# Reviewing nanobody substitutions against Rap guanine nucleotide exchange factor 6

This site on Rap guanine nucleotide exchange factor 6 posed a problem of mixed chemistry. Aromatic and other nonpolar side chains lay across strands and loops among polar groups and glutamates, which are costly to take out of water without a partner.

Target sequence: MARASERHFLHCLKKHIPQRTADDLDIIYAYLRGLEALSSLREPALRAICKNVRYEFHDANDILYCRGEISSCWYILLTGSVFIDGSMFLPRSSFGKRTAGCARRPNECLILEPSEMIVVSL

Starting nanobody (VHH): QVQLVESGGGLVQAGGSLRLSCAASGFVLKILLMGWYRQAPGKQRELVAAILSSGKIVYADFVEGRFTISRGNAKNTVYLQMNSLSVEDTAVYYCATVLIDLGGLEGMYWGQGTQVTVSS

In silico complex, binder last:
């Protein structure tokens, strides 16, 4: 059951955003609601996230973002690993959130292995 | 130019042990992470174990306490002690590092790999 739910979630998440139906958004919401990284959000905020949340894949040794780049999104790692400012981030971890008063990335993000992630727009 | 040299791979029977070694050579400003990845035929390369410059150690879940990563006296050397090997551990094992080169550029570097084959 959880496996089928996750496959269905990924199918909906990978759709081109304008093609997401109300049913697609409900499936995305049901999955995201279970993630600890999003657990503090009230339902209206989480539903707003579902409208623009997306999937990305990146290969090993890619630079996901550079130091000084304007921060327009943050991430939840699904598979793989990334390295930021001396720390390694593993699946289910979140990263890349803005710090108060800073609109720019303080550090680069290096992709350590082929990685899949949820991308949350600000 | 940074080079990673692995050694210690080979053929071993199931239940057996191997110790992999890796040394980084060349001019670097700082080593941020050293570790081991593996790639079995037809599969993607996956993390096995890493040790960060802070000394923090990370293991993949499939290791299940069977492997131990350690750093040598020279901080440019890393070891992987592999115990209780099974056929599923058969793969090419790659040493990997994240480092800052003399130009100040952070990057990930890979060794050529060493074959580990576990026979039943």
């Amino acid at each position: 059951m959880a496996r089928a739910s996750e496959r269905h979630f990924l199918h909906c998440l990978k759709k081109h955003i304008p093609q997401r139906t109300a049913d697609d958004l409900d499936i995305i919401y049901a999955y995201l609601r279970g993630l600890e990284a999003l657990s503090s959000l009230r339902e209206p905020a989480l539903r707003a996230i579902c409208k623009n949340v997306r999937y990305e894949f990146h290969d090993a040794n890619d630079i996901l973002y550079c130091r000084g780049e304007i921060s327009s999104c943050w991430y939840i790692l699904l598979t793989g690993s990334v390295f930021i400012d001396g720390s390694m981030f593993l699946p289910r971890s979140s990263f890349g959130k803005r710090t108060a008063g800073c609109a720019r990335r303080p550090n680069e993000c290096l992709i350590l292995e082929p990685s899949e992630m949820i991308v949350v727009s600000l | 130019q940074v080079q990673l040299v692995e050694s210690g791979g080979g053929l071993v029977q199931a239940g057996g042990s191997l110790r992999l070694s890796c040394a980084a050579s060349g001019f670097v400003l700082k080593i941020l992470l050293m570790g081991w990845y593996r790639q079995a035929p037809g599969k993607q390369r996956e993390l096995v174990a890493a040790i960060l410059s802070s000394g923090k150690i990370v293991y993949a879940d499939f290791v299940e306490g069977r492997f131990t990563i350690s750093r040598g006296n020279a901080k440019n050397t890393v070891y992987l002690q592999m115990n209780s090997l099974s056929v599923e551990d058969t793969a090419v094992y790659y040493c990997a590092t994240v480092l800052i080169d003399l130009g100040g550029l952070e990057g990930m570097y890979w060794g050529q790999g060493t074959q580990v084959t576990v026979s039943s």

No experiment informed this review; every structure and outcome was computed. Numbering runs sequentially along each chain and follows no antibody scheme. Each candidate was built from and compared with the template, the best design up to that point.

## 1. L33I and L52G

Binder L33 in CDR1 and L52 in CDR2 both rested against target F83. With L33I and L52G, the complex was predicted to hold together less tightly than with the template. No reliable pose emerged. Glycine may have removed useful packing, but the two effects could not be separated.

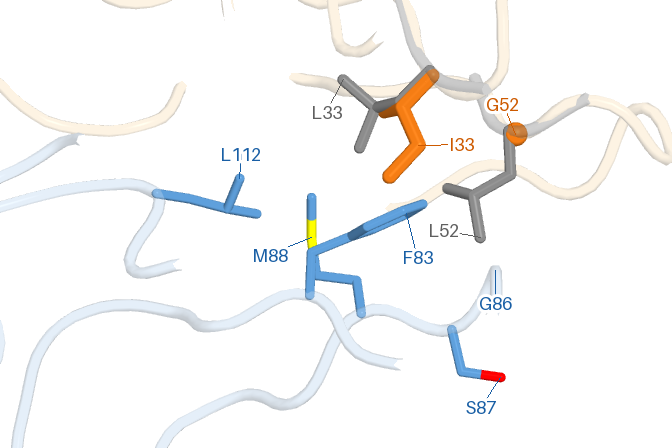
L33I and L52G overlaid on the template's pose near target F83, M88 and L112, with old side chains gray, new ones orange and target residues blue. The close-ups each come from a single predicted structure, whose polar contacts are dashed; the discussion ignores those that don't recur across predictions.

## 2. L52S

L52S alone replaced the CDR2 leucine beside target F83. It was predicted to make the binder less potent than the template. Its placement was uncertain, but serine may have been too short to replace the leucine's contact.

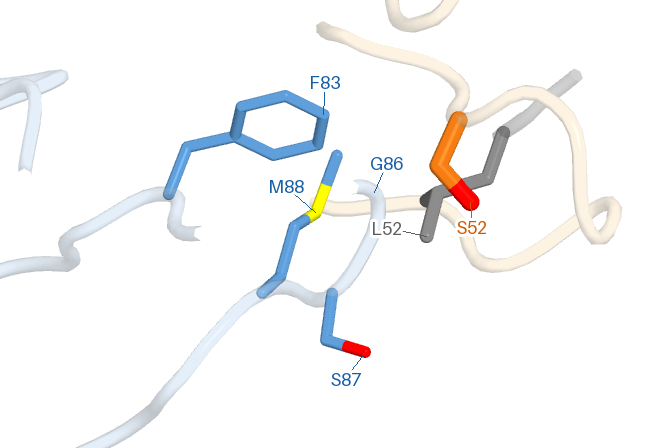
L52S near target F83, G86, S87 and M88.

## 3. M108D

Binder M108 in CDR3 touched target L112 and hydrogen-bonded through its backbone to target N61. The binder carrying M108D underperformed the template in the predictions. No dependable geometry resulted, though burying a charge against leucine would plausibly be costly.

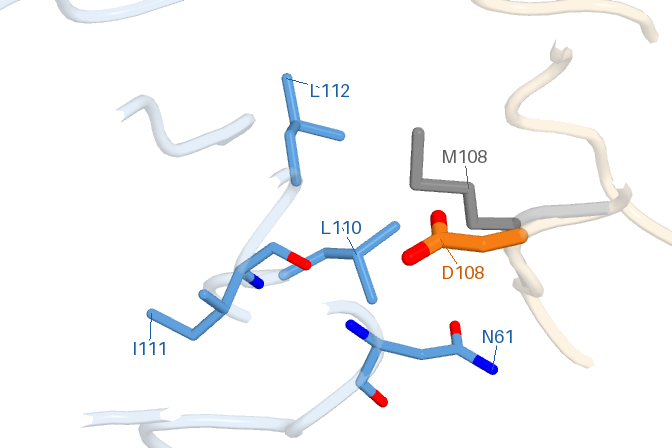
M108D overlaid on the template's pose near target N61 and L112.

## 4. L32V and V98I

Binder L32 in CDR1 contacted target F83, while V98 in CDR3 met both F83 and L110. The variant with L32V and V98I was expected to bind less strongly than the template. Its contacts were unresolved, and neither substitution could be singled out.

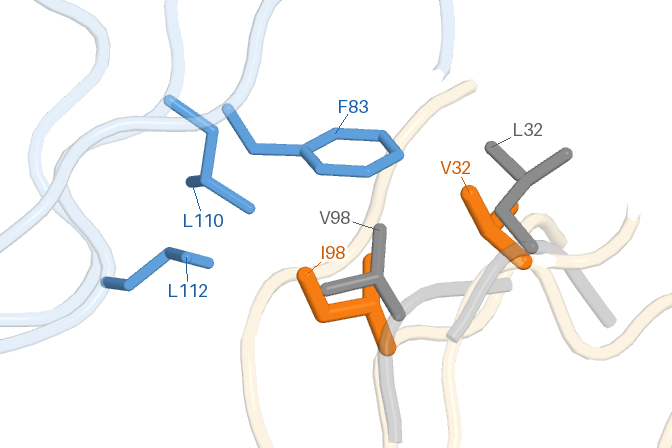
L32V and V98I near target F83, L110 and L112.

## 5. L32D and M108S

L32D and M108S put polar groups where the binder had touched target F83 and L112, respectively. The computed verdict was that the pair destabilized binding. Lost nonpolar contact was a reasonable explanation, although no trustworthy pose supported it.

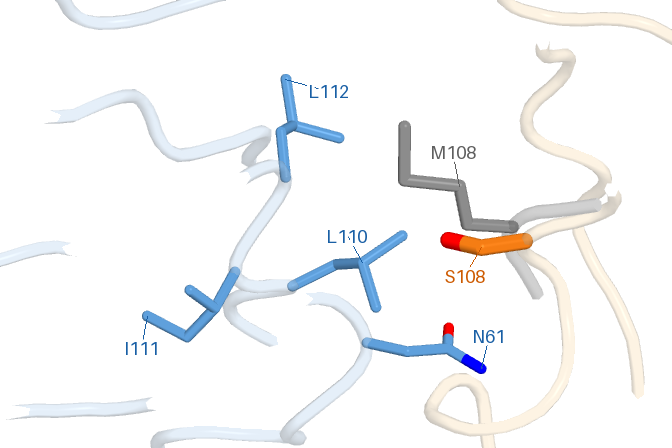
M108S overlaid on the template's pose near target N61 and L112.

## 6. E106A

Binder E106 in CDR3 lay against target E108, bringing two negative charges together. The E106A complex was predicted to be about as tight as the template's, and the substitution was not kept. The pose was uncertain; relief of repulsion may have been offset by lost contact.

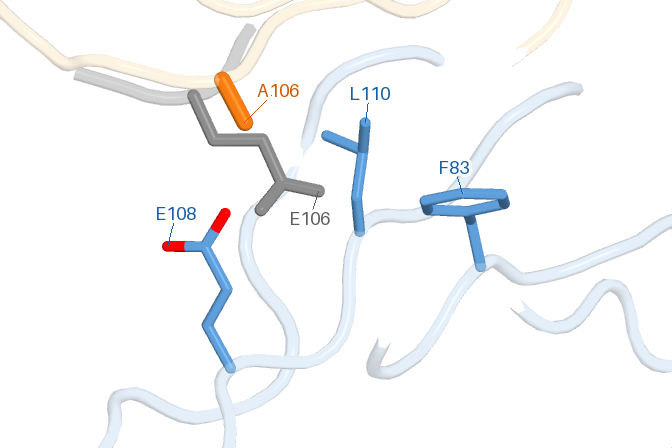
E106A near target F83, E108 and L110.

## 7. L33K and L52Y

L33K and L52Y exchanged two binder leucines on target F83 for a charged chain and an aromatic ring. Together they were expected to lower binding potency relative to the template. Buried charge or crowding could have been responsible, but the model gave no firm arrangement.

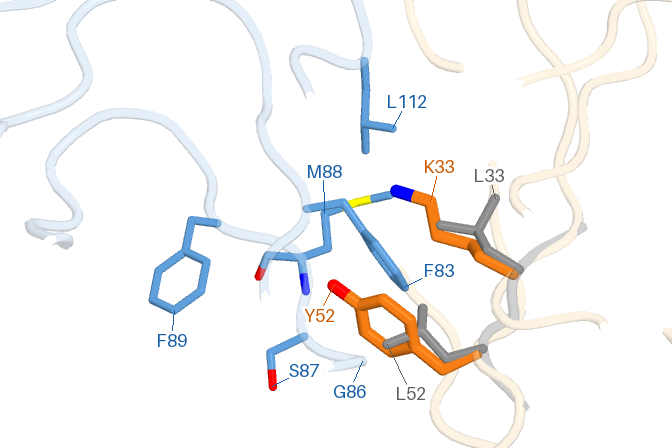
L33K and L52Y overlaid on the template's pose near target F83, M88 and L112.

## 8. L32Y and L52F

L32Y and L52F introduced rings at two binder positions that had touched target F83. This candidate fell short of the template in modelled binding. Its contacts could not be assigned, though the rings may have been too bulky.

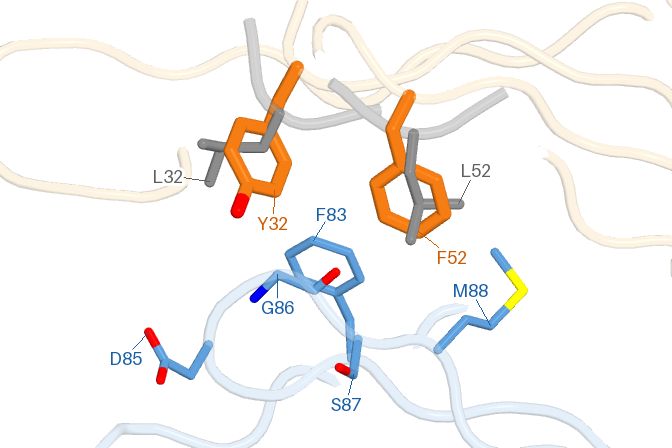
L32Y and L52F near target F83, D85, S87 and M88.

## 9. V98L

V98L lengthened the CDR3 side chain lying against target F83 and L110. The variant was predicted to bind about as strongly as the template. Leucine kept both contacts and also reached target L112, but the added reach brought no evident benefit, so valine stayed.

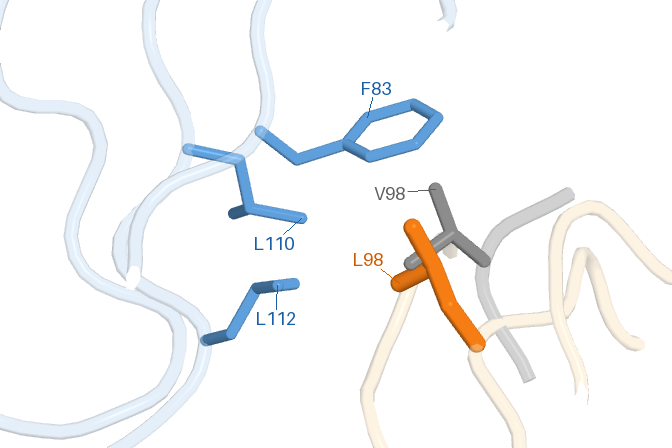
V98L near target F83, L110 and L112.

## 10. M108I

M108I replaced the flexible CDR3 methionine that touched target L112 and made a backbone hydrogen bond to target N61. The computed effect on binding was strongly stabilizing, and this candidate became the template.

Isoleucine kept both interactions. Elsewhere, binder E106 gained contact with target L110 while binder V98 lost it. These shifts hardly explained so large a gain; the stiffer, branched side chain may have fitted better or steadied the backbone.

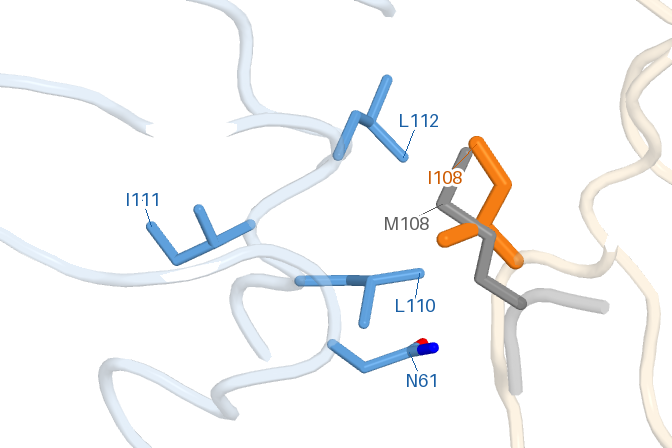
M108I near target N61, L110, I111 and L112.

## 11. E106L

Binder E106 now touched target F83 and L110, still close to the like charge of target E108. The E106L complex was predicted to be tighter than the template's, and the substitution was carried forward.

Leucine met all three residues. Binder V98 also regained target L110, and binder I108 settled against target N61. Since alanine had made little difference on the earlier template, the benefit probably required nonpolar bulk beyond simply removing the charge.

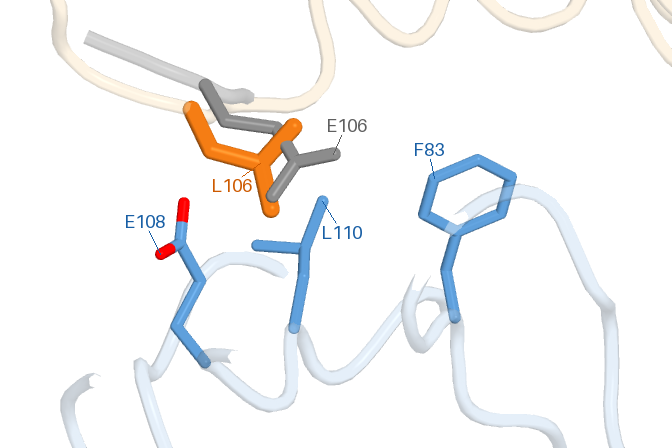
E106L near target F83, E108 and L110.

## 12. L33Y, G107Y and I108V

Binder L33 touched target F83, G107 in CDR3 grazed target N61 and L110, and I108 engaged target N61 and L112. Together, L33Y, G107Y and I108V were predicted to leave the binder far less potent than the template. No credible pose remained. The tyrosines may have crowded the interface, or valine may have underfilled it.

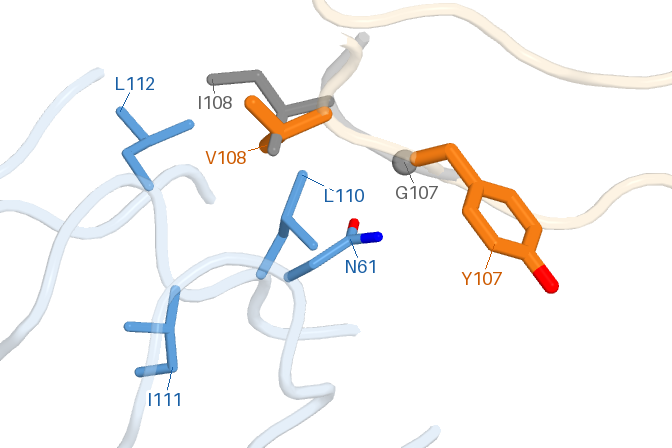
G107Y and I108V near target N61, L110 and L112.

## 13. V58A

Binder V58 in CDR2 leaned on target M88 and L90. The binder carrying V58A roughly matched the template in predicted binding and was not adopted. Alanine only brushed those residues, suggesting that valine's packing there contributed little.

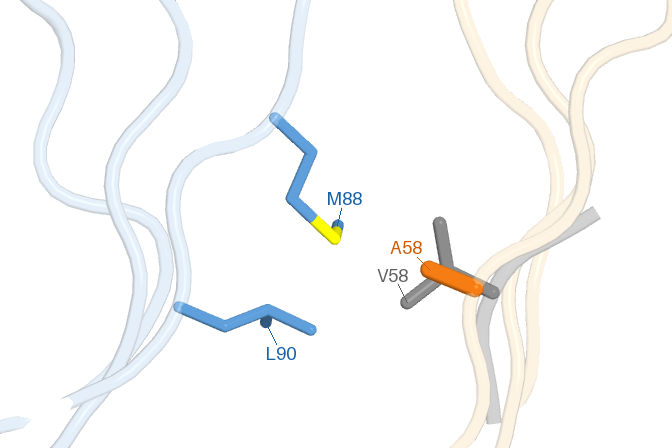
V58A near target M88 and L90.

## 14. L52Y and L106D

Binder L52 touched target F83, and L106 spanned target F83, E108 and L110. The variant with L52Y and L106D was expected to bind more weakly than the template.

Tyrosine kept the F83 contact and hydrogen-bonded to the target's M88 backbone, but aspartate made no lasting contact, perhaps repelled by target E108. Binder L105 took over the former partners of L106, while binder L47 and V58 lost target M88, and V58 also lost L90. The new bond apparently could not compensate for this rearrangement.

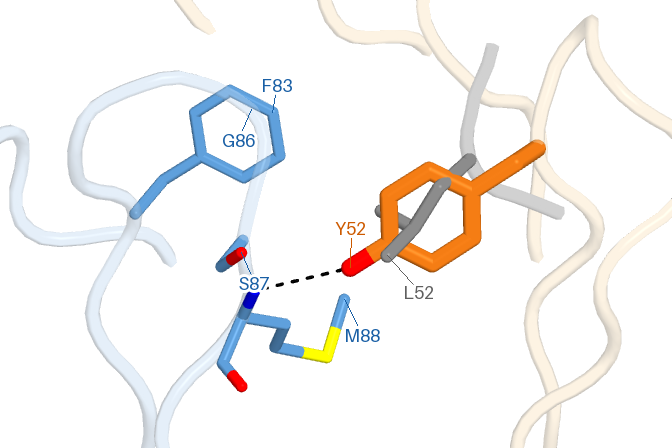
L52Y near target F83, G86, S87 and M88.

## 15. L106F and G107Q

L106F and G107Q altered the CDR3 leucine on target F83, E108 and L110, and the glycine skimming target N61 and L110. The prediction was a large destabilization of binding. Phenylalanine retained only E108, and glutamine added no substantial contact. Lost nonpolar packing probably mattered, although either substitution could have caused it.

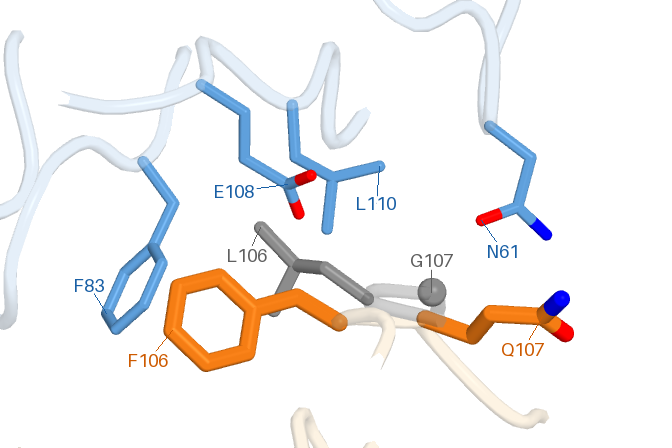
L106F and G107Q near target N61, F83, E108 and L110.

## 16. L52E and V58N

In CDR2, binder L52 contacted target F83, and V58 contacted target M88 and L90. With L52E and V58N, the modelled complex was tighter than the template's, and both were retained.

Glutamate left F83 to lie against target S87 and hydrogen-bond to the M88 backbone, while asparagine kept contact with M88. A polar group long enough to reach that strand may have explained the gain, but neither substitution was tested alone.

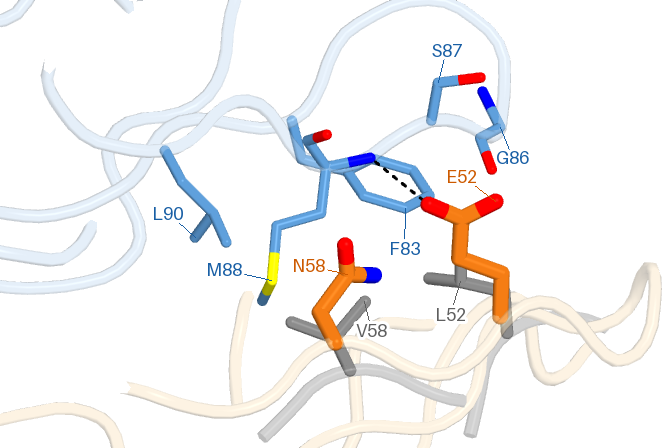
L52E and V58N near target F83, S87, M88 and L90.

## 17. G107I

G107I added a branched side chain where the binder had only glanced off target N61 and L110. Predicted potency stayed about level with the template, which was kept. Isoleucine engaged those residues just as faintly, suggesting room for bulk but little to gain from it.

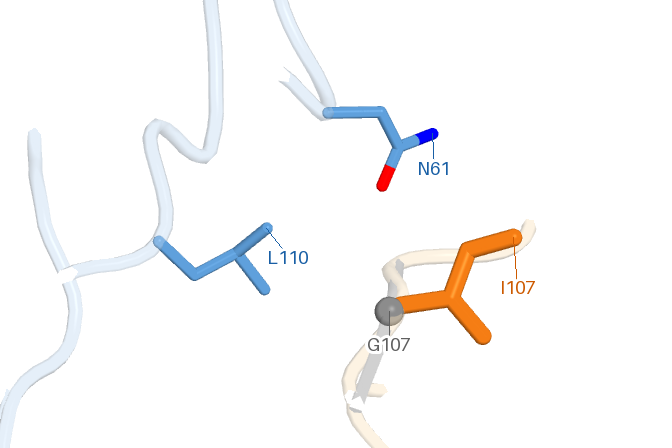
G107I near target N61 and L110.

## 18. L29S, I100R and L105I

L29S in CDR1, with I100R and L105I in CDR3, changed three binder residues that lacked persistent target contact. This candidate outperformed the template in computed binding, and all three substitutions were kept.

Arginine formed a salt bridge with target E108, while S29 and I105 remained unengaged. Charge pairing was the likeliest explanation, though no candidate isolated it.

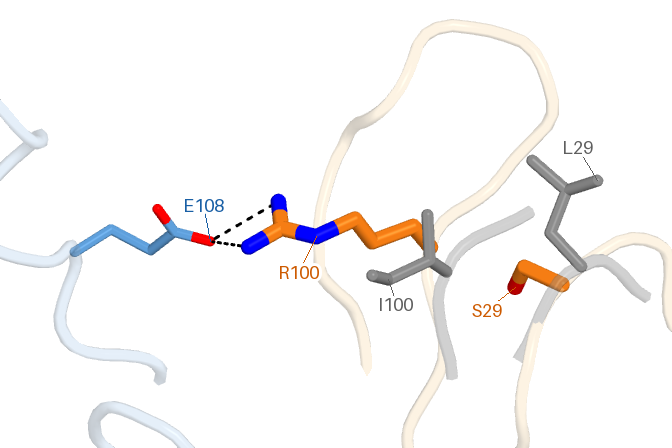
I100R and L29S, with target E108.

## What the predictions favored

Candidate 18 was the best overall and was predicted to bind far better than the start, with a confidently modelled interface. It carried L29S, L52E, V58N, I100R, L105I, E106L and M108I.

Final sequence: QVQLVESGGGLVQAGGSLRLSCAASGFVSKILLMGWYRQAPGKQRELVAAIESSGKINYADFVEGRFTISRGNAKNTVYLQMNSLSVEDTAVYYCATVLRDLGGILGIYWGQGTQVTVSS

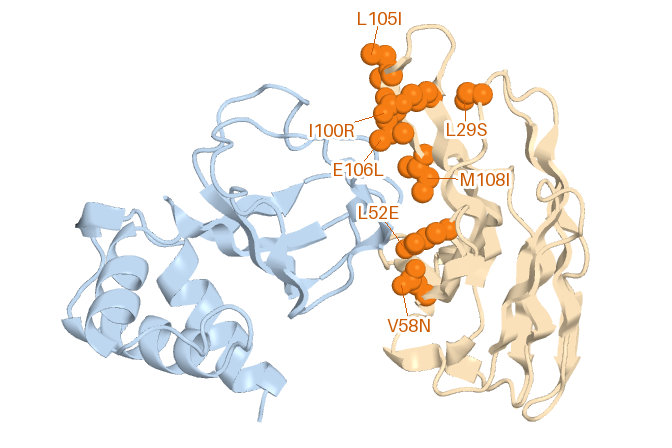
The final complex, with the target pale blue, the binder pale orange and side chains that differ from the start as orange spheres.

The predictions favored medium-sized aliphatic side chains over the target's nonpolar patch: binder L32, L33 and V98 on F83, V98 and L106 on L110, and I108 on L112, with its backbone bonded to N61. Isoleucine at 108 and leucine at 106 had the clearest support, each from a single substitution. The binder's framework extended the interface, with Y37 bonded to target S81, L47 and A50 against M88, Q44 against P114 and W110 against A60, but these positions were never varied.

Polar side chains were favored where they found partners, with binder E52 at the target's M88 backbone and R100 at target E108, although both arrived alongside other changes. Binder position 58 tolerated alanine or asparagine, and 107 tolerated isoleucine.

The predictions argued against aspartate at binder position 108 and serine at 52. Less directly, they discouraged an acid at 106, and charges or aromatic rings in place of the leucines around target F83.